# Substitutions in an antibody Fv directed at a HalOD1 domain

The target was a HalOD1 output domain-containing protein from Halomicrobium.

Target sequence: MGDDTVVQRVIEALAEADGVDPLELDRPLYEAIETDALEALAEHDGEWALQFTVDGHVVAVDGGDEVTVEVA

Starting Fv, with heavy chain (HC) and light chain (LC) each numbered sequentially: VH: EVKLEESGGGLVQPGGSMKLSCVASGFVFKEYDMNWVRQSPEKGLEWVAEIENINENYGTHYAESVKGRFTISRDDSKSSVYLQMNNLRPEDTGIYYCTRFFAAILRYWGQGTLVTVSA VL: DIVLTQSPASLAVSLGQRATISCRASESVLDDGINYLNWFQQKPGQPPKLLIYSASNLNSGVPARFSGSGSGTDFSLNIHPMEEDDIAMYFCQQSLVYPYTFGGGTKLEIK

A model of the two together, with the target as the first chain:
Amino acid sequence: MGDDTVVQRVIEALAEADGVDPLELDRPLYEAIETDALEALAEHDGEWALQFTVDGHVVAVDGGDEVTVEVA
Amino acid sequence: EVKLEESGGGLVQPGGSMKLSCVASGFVFKEYDMNWVRQSPEKGLEWVAEIENINENYGTHYAESVKGRFTISRDDSKSSVYLQMNNLRPEDTGIYYCTRFFAAILRYWGQGTLVTVSA
Amino acid sequence: DIVLTQSPASLAVSLGQRATISCRASESVLDDGINYLNWFQQKPGQPPKLLIYSASNLNSGVPARFSGSGSGTDFSLNIHPMEEDDIAMYFCQQSLVYPYTFGGGTKLEIK
């Protein structure tokens, strides 16, 4: 598992929003979305967008020239 | 990095017209609702209009004070949102911000463009 | 329309002390467990900057000395400890119903 993966970025963004240790968020994320599929999508060269909910937050992931993550 | 840049402001006489533009980058534009918010010393921050994303069939919403005079539109191929302002009044004077809406949050704002409606 | 009333209109706080700004909504902004109440900071010549969303969630990159609390109709923004960088206008804002509305603002200064 590489550093700066999209899954890691989602976990860190959720942790920042809630003020908790990122290590406590792995399981909630795996229960909300298929993380292997998200990683595969992040390697796609085309433009794409994905939105999902986890742990009371809405997560938006936008793909293209670079992948961006936003938590609300 | 999300960027929003407004343009088209300036001086206009009452009864006149003006069109504002906002160019966006750093996100998949068609998937997000876009809004105009204005600011004046007299009325503070005031939401003006919203245009919804492609998945909501580009629905529009307006503040009552501008309904019938202003039209919000977007061109997703240009990552741009517009505000056509007709029959302008002095109380429309202010700084107009383009903002991106997501999950009930106006998170990203442009620097604003000044509109002055004065004789 | 949901009217947001901020108090005080102006506040001076000594460095290192706590600043508390209140926002009262004329109708509840709570829906399905979420408070649709956000807080913005604005410095001269700049657009509003999001600090807190959904009453109490800290926006990315915002210092932990900012915090939000409240539910329904009564909300507070707290800044502790107060720093010079916090001199600004502060606005609450609701996104539950159209028209989206903003509070009248609170000017925060160093005493």

All structures and effects on binding are a model's predictions, presumably reasonable, and none was measured.

## HC F27N + HC E31M

The first design changed CDR-H1, where HC F27 grazed target D62 and HC E31 lay at the edge of target A49 and Q51. It ranked higher than the starting Fv and became the incumbent.

HC N27 hydrogen-bonded to the backbone of target D62 and E66 and rested against D62 and G63, while HC M31 packed on A49. HC V28 lost its backbone hydrogen bond to target D62. An amide plausibly suits exposed backbone, and methionine a small nonpolar neighbour, but this design could not separate their contributions.

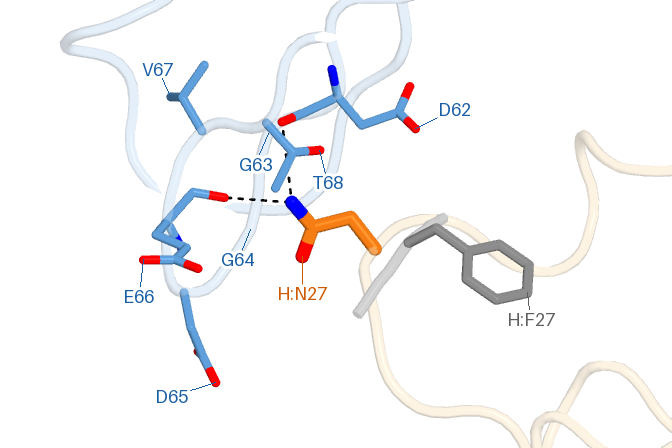
HC F27N beside target D62 to T68, with the old side chain gray, the new one orange and target residues blue. These views use one predicted model apiece and draw its polar contacts as dashes; the text follows the consensus of the predictions, so the two can differ.

## HC N27F + LC N57R

HC N27F removed the amide bonded to the backbone of target D62 and E66, and LC N57R replaced a CDR-L2 residue that only brushed target A17, D18 and H57. Predicted binding was essentially unchanged, and the incumbent stayed.

HC F27 again made little contact, although HC V28 recovered its bond to target D62. LC R57 formed a salt bridge with target D18, bonded to the G56 backbone and packed on H57. A gain in one chain may have cancelled a loss in the other.

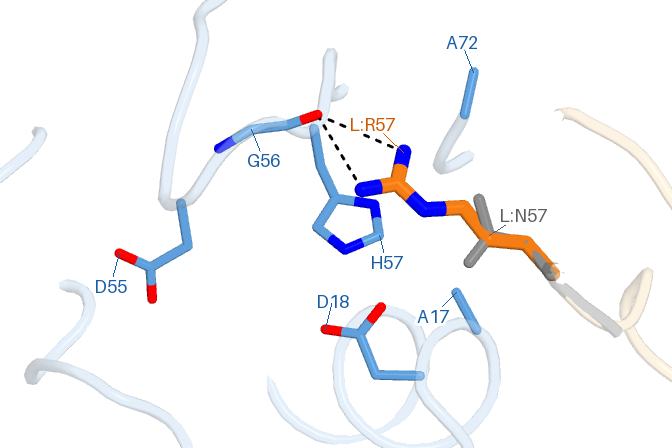
LC N57R with target A17, D18, G56 and H57.

## LC Y53W

Tryptophan replaced LC Y53, a framework residue lying against target A72, the C-terminal residue. The modelled interaction got weaker. LC W53 kept that contact and also reached target A17, H57 and V71, so the contacts do not explain the decline. The larger ring may have fitted the space less comfortably.

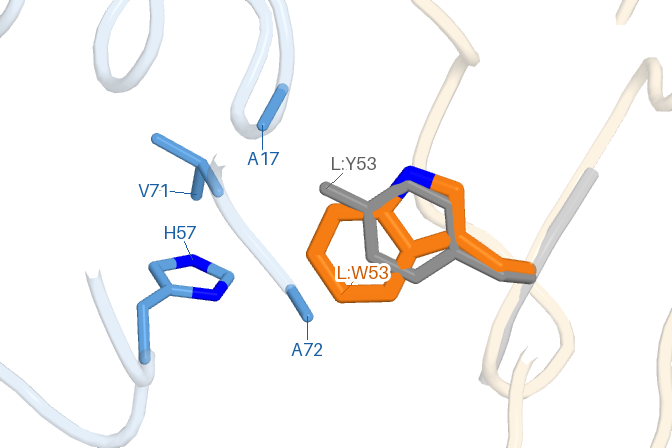
LC Y53W with target A17, H57, V71 and A72.

## HC R107K

In CDR-H3, HC R107 packed on target E70, formed a salt bridge with it and hydrogen-bonded to the V71 backbone. With lysine there, the design ranked lower.

HC K107 kept the E70 interactions but not the bond to V71. Some contacts appeared elsewhere, while HC Y32, F102 and I105 lost their packing on target D62, Q51 and A72, respectively. Arginine's broad, flat guanidinium group may help to seat CDR-H3 in a way that charge alone cannot.

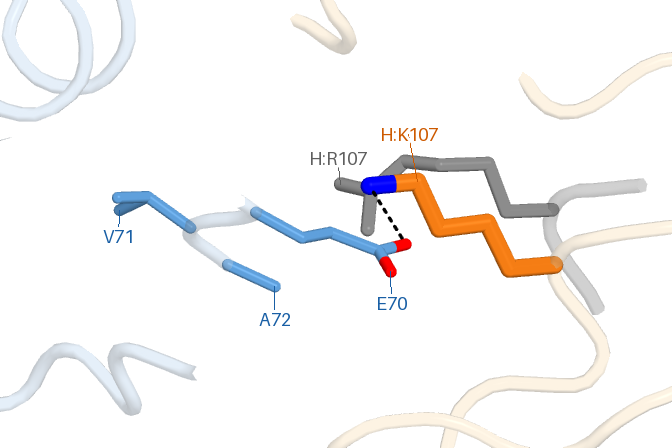
HC R107K with target E70, V71 and A72.

## LC N57R

This time LC N57, with its marginal contacts to target A17, D18 and H57, was replaced alone. Predicted affinity was higher, and the design became the incumbent.

LC R57 paired with target D18, packed on H57 and hydrogen-bonded to the backbone of G56 and A72. Arginine's length and charge probably let it reach partners on this acidic surface that asparagine could not. The result also suggested that HC N27F had offset this benefit in the earlier pairing.

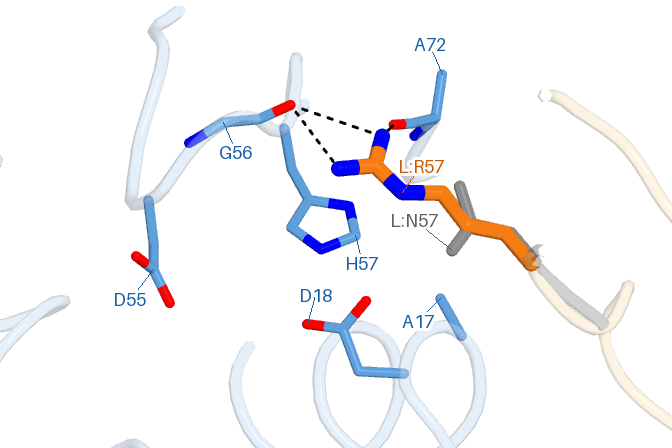
LC N57R among target A17, D18, G56, H57 and A72.

## HC R100H

Histidine replaced HC R100, a CDR-H3 residue that formed a salt bridge with target E70. Predicted binding was greatly reduced. The complex could not be modelled with confidence, so no new contacts could be assigned. Histidine is shorter and mostly uncharged at neutral pH, and presumably could not sustain the ion pair.

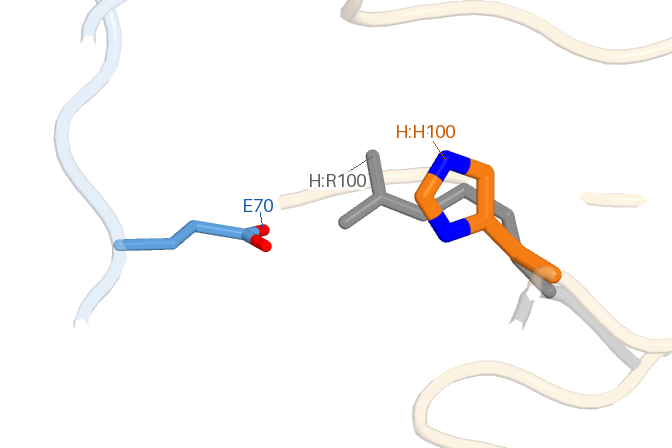
HC R100H and target E70.

## HC N27S + LC L58K

HC N27 was bonded to the backbone of target D62 and E66, and LC L58, in CDR-L2, shared a main-chain hydrogen bond with target A17. Changing them to serine and lysine left the rank about level, and neither was retained.

HC S27 only skimmed target D62, but HC V28 regained its backbone bond to that residue, perhaps in compensation. LC K58 kept the bond to target A17, which needs no particular side chain. Opposing effects of the two substitutions could not be excluded.

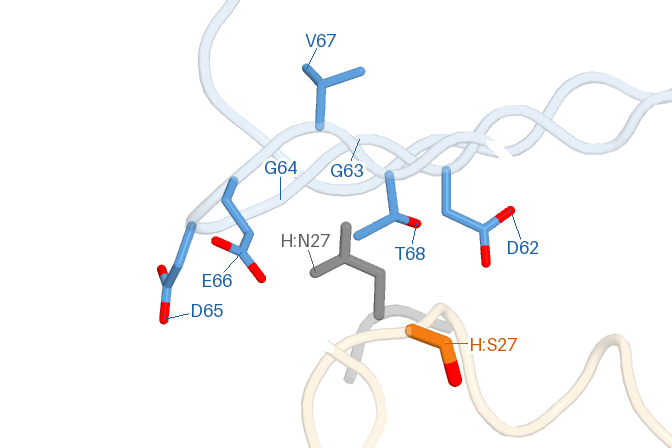
HC N27S beside target D62 to T68.

## HC F102L

HC F102 in CDR-H3 lay across the target's strands, touching Q51, V58, A60, E70 and A72. Leucine at this position lowered the predicted affinity.

HC L102 reached only target E70 and A72, and LC R57 lost its bond to the A72 backbone. Hydrophobic character was apparently not enough, and covering this patch seemed to take the breadth of the ring.

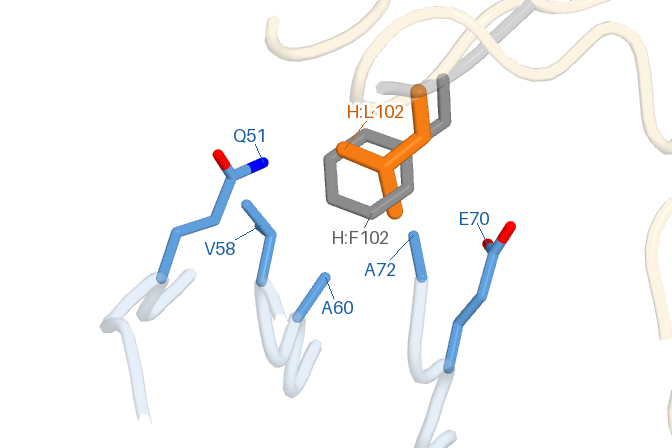
HC F102L over target Q51, V58, A60, E70 and A72.

## LC L58M

Methionine was introduced at LC L58, which met target A17 through a hydrogen bond between backbones. The modelled interaction got stronger, making this design the incumbent.

LC M58 preserved the bond and added packing against A17, a residue of the target's helix. Its unbranched, flexible side chain could probably settle on the alanine more readily than leucine did.

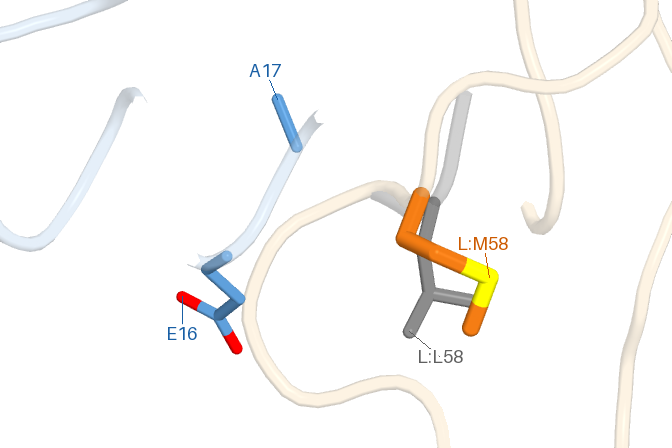
LC L58M with target E16 and A17.

## HC R100H

With LC M58 in place, histidine was again substituted for HC R100, the salt-bridge partner of target E70. The design ranked far lower and gave no reliable binding geometry. The added light-chain packing evidently could not make up for the missing arginine.

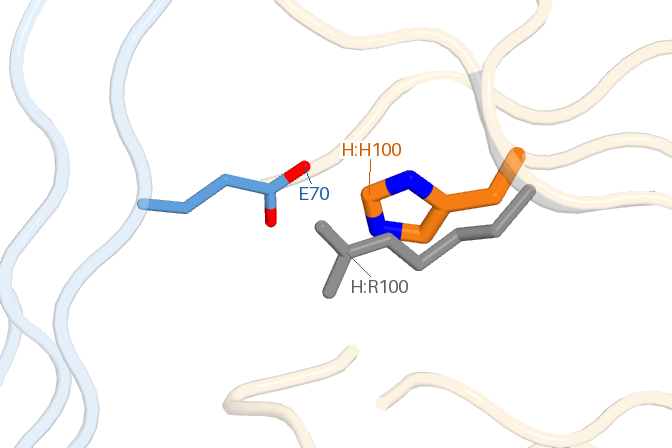
HC R100H next to target E70.

## HC R100V

The same arginine, paired with target E70, was next exchanged for valine. Predicted affinity was much lower, and the placement of the Fv was again uncertain. A short hydrocarbon side chain offers a carboxylate neither charge nor hydrogen bonds. That two such different replacements behaved alike pointed to the loss of arginine as the cause.

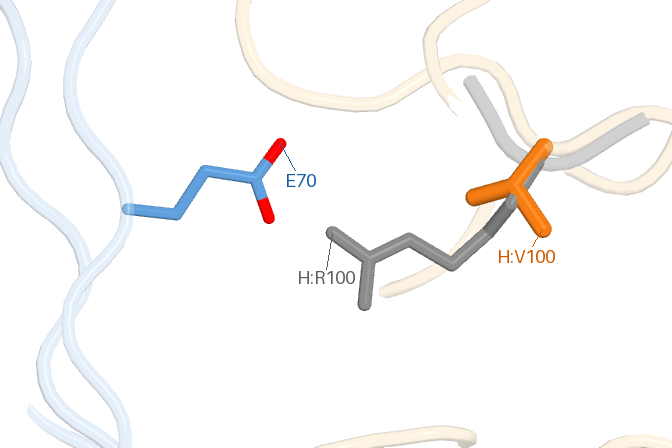
HC R100V and target E70, with the variant laid onto the earlier design's pose.

## HC R100H + LC S60N

This design altered both HC R100, with its salt bridge to target E70, and LC S60, a CDR-L2 residue hydrogen-bonded to target E16. The modelled interaction became far weaker, leaving no dependable contacts to examine. Since HC R100H had done as much alone, little could be learned about LC S60N.

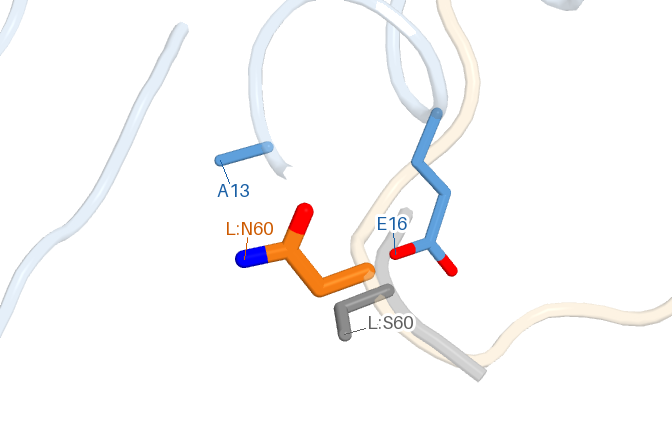
LC S60N with target A13 and E16.

## HC R107K

Lysine was revisited at HC R107, which engaged target E70 and the V71 backbone, now in an incumbent carrying LC R57 and M58. The design ranked far lower.

HC K107 reproduced the arginine's contacts, including the bond to V71, and HC Y108 gained contacts with target E70. As before, however, HC F102 left target Q51 and HC I105 left A72, while LC Y53 lost a bond to the V71 backbone. A shift in CDR-H3 packing therefore fitted both lysine designs better than any missing bond at position 107, although the contacts hardly explained so large a drop.

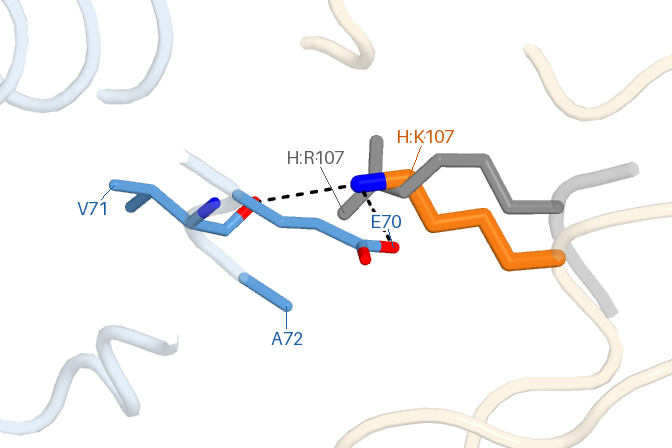
HC R107K beside target E70, V71 and A72.

## LC R57L

Leucine took the place of LC R57, which bridged to target D18, bonded to the G56 and A72 backbone and packed on H57. Predicted binding was reduced.

LC L57 retained only the packing on H57, and a bond between HC N27 and target T68 also disappeared. Taken with the asparagine result, this suggested that arginine's advantage lay in its charged, hydrogen-bonding tip.

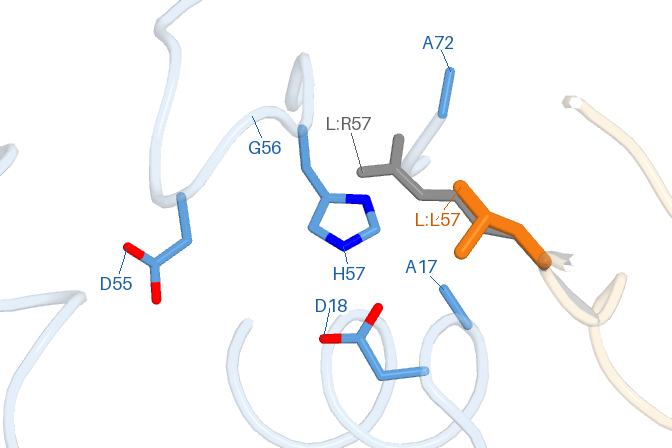
LC R57L with target A17, D18, G56, H57 and A72.

## HC E56D + HC R100H

HC E56 in CDR-H2, which had no consistent contact with the target, was shortened to aspartate, and histidine replaced HC R100 opposite target E70. Predicted affinity was far lower, and no trustworthy complex emerged. Loss of the arginine was a sufficient explanation, leaving the effect of HC E56D unknown.

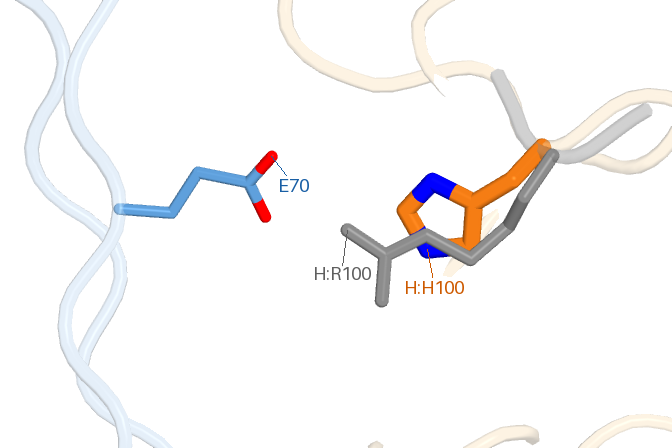
HC R100H shown with target E70.

## LC S60N

LC S60, hydrogen-bonded to target E16, was changed to asparagine on its own. The design ranked about the same as the incumbent, which was kept.

LC N60 packed against E16 instead of bonding to it. Either the serine's bond contributed little or the new packing made up for it. This tolerance supported attributing the earlier paired result to HC R100H.

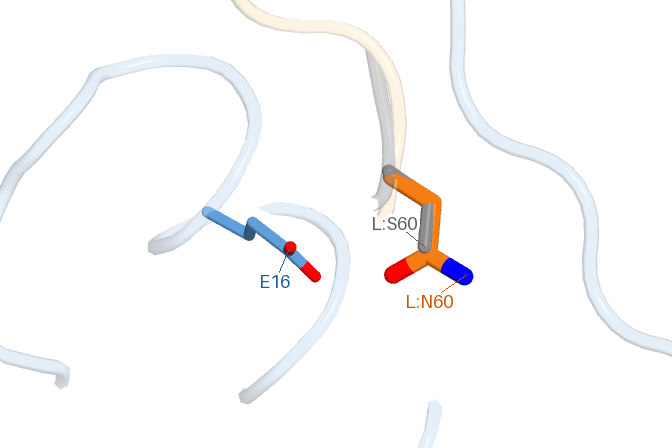
LC S60N and target E16.

## HC R100H + LC L96N

Histidine at HC R100, the partner of target E70, was combined with asparagine at LC L96, a CDR-L3 residue without stable target contacts. Predicted binding was sharply reduced, and the model could not place the Fv convincingly. This matched every other design lacking HC R100, so no effect could be assigned to LC L96N.

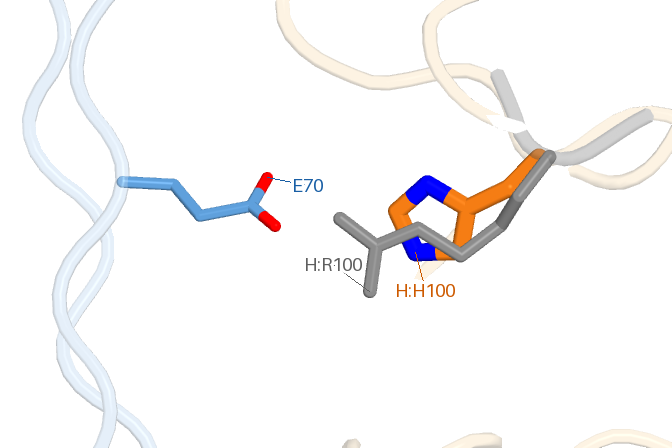
HC R100H in relation to target E70.

## HC N27Q

HC N27 hydrogen-bonded to target T68 and the backbone of D62 and E66, and packed on D62 and G63. Lengthening it to glutamine made no appreciable difference to the modelled interaction, and the incumbent stood.

HC Q27 kept those bonds, added others to the backbone of target G64 and D65, and moved its packing to G64. The extra bonds may have been offset by the cost of ordering a longer side chain.

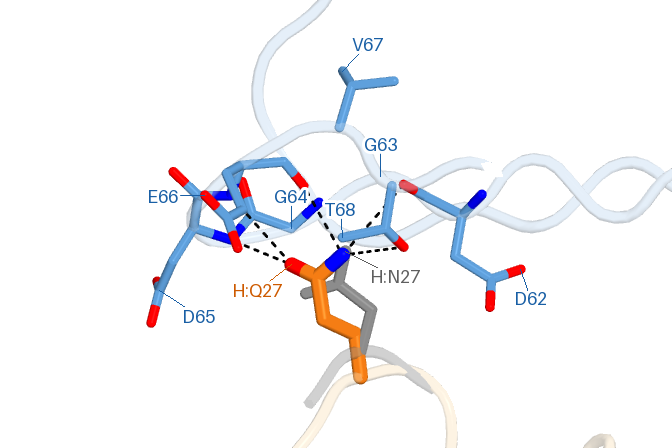
HC N27Q beside target D62 to T68.

## The final design and the target's preferences

The best design carried HC F27N + HC E31M + LC N57R + LC L58M. It ranked far higher than the starting Fv, and its interface was predicted with moderate confidence.

Final sequence: VH: EVKLEESGGGLVQPGGSMKLSCVASGNVFKMYDMNWVRQSPEKGLEWVAEIENINENYGTHYAESVKGRFTISRDDSKSSVYLQMNNLRPEDTGIYYCTRFFAAILRYWGQGTLVTVSA VL: DIVLTQSPASLAVSLGQRATISCRASESVLDDGINYLNWFQQKPGQPPKLLIYSASRMNSGVPARFSGSGSGTDFSLNIHPMEEDDIAMYFCQQSLVYPYTFGGGTKLEIK

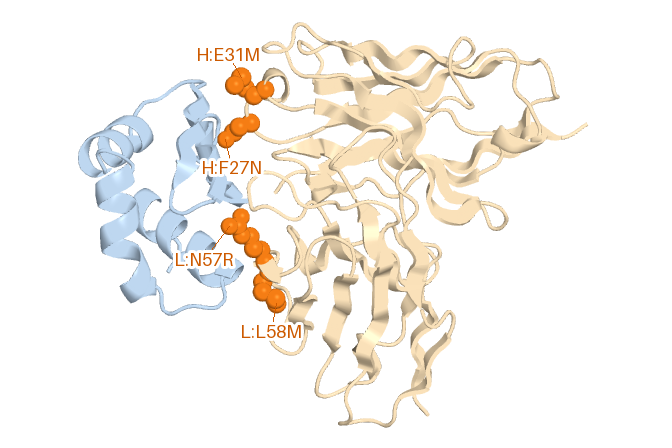
The final complex, with the target pale blue, the Fv pale orange and side chains that differ from the start as orange spheres.

The predictions favored an interface centred on CDR-H3, with arginines at HC 100 and HC 107 meeting target E70 and a broad aromatic ring at HC 102 covering target Q51, V58 and A60. In CDR-L2 they favored arginine at LC 57, between target D18 and nearby backbone, and a flexible nonpolar side chain at LC 58 against target A17.

The periphery appeared more permissive. Either asparagine or glutamine at HC 27 suited the target backbone from D62 to E66, although serine was tolerated alongside LC L58K. Methionine at HC 31 packed on target A49 but was never tested alone, and LC 60 accepted serine or asparagine beside target E16.

Above all, the predictions argued against replacing HC R100. They also disfavored lysine at HC 107, leucine at HC 102 or LC 57, and tryptophan at LC 53. Against this target, preserving charge or adding contacts did not by itself secure a higher predicted affinity, and the reach and shape of each side chain appeared to matter as well.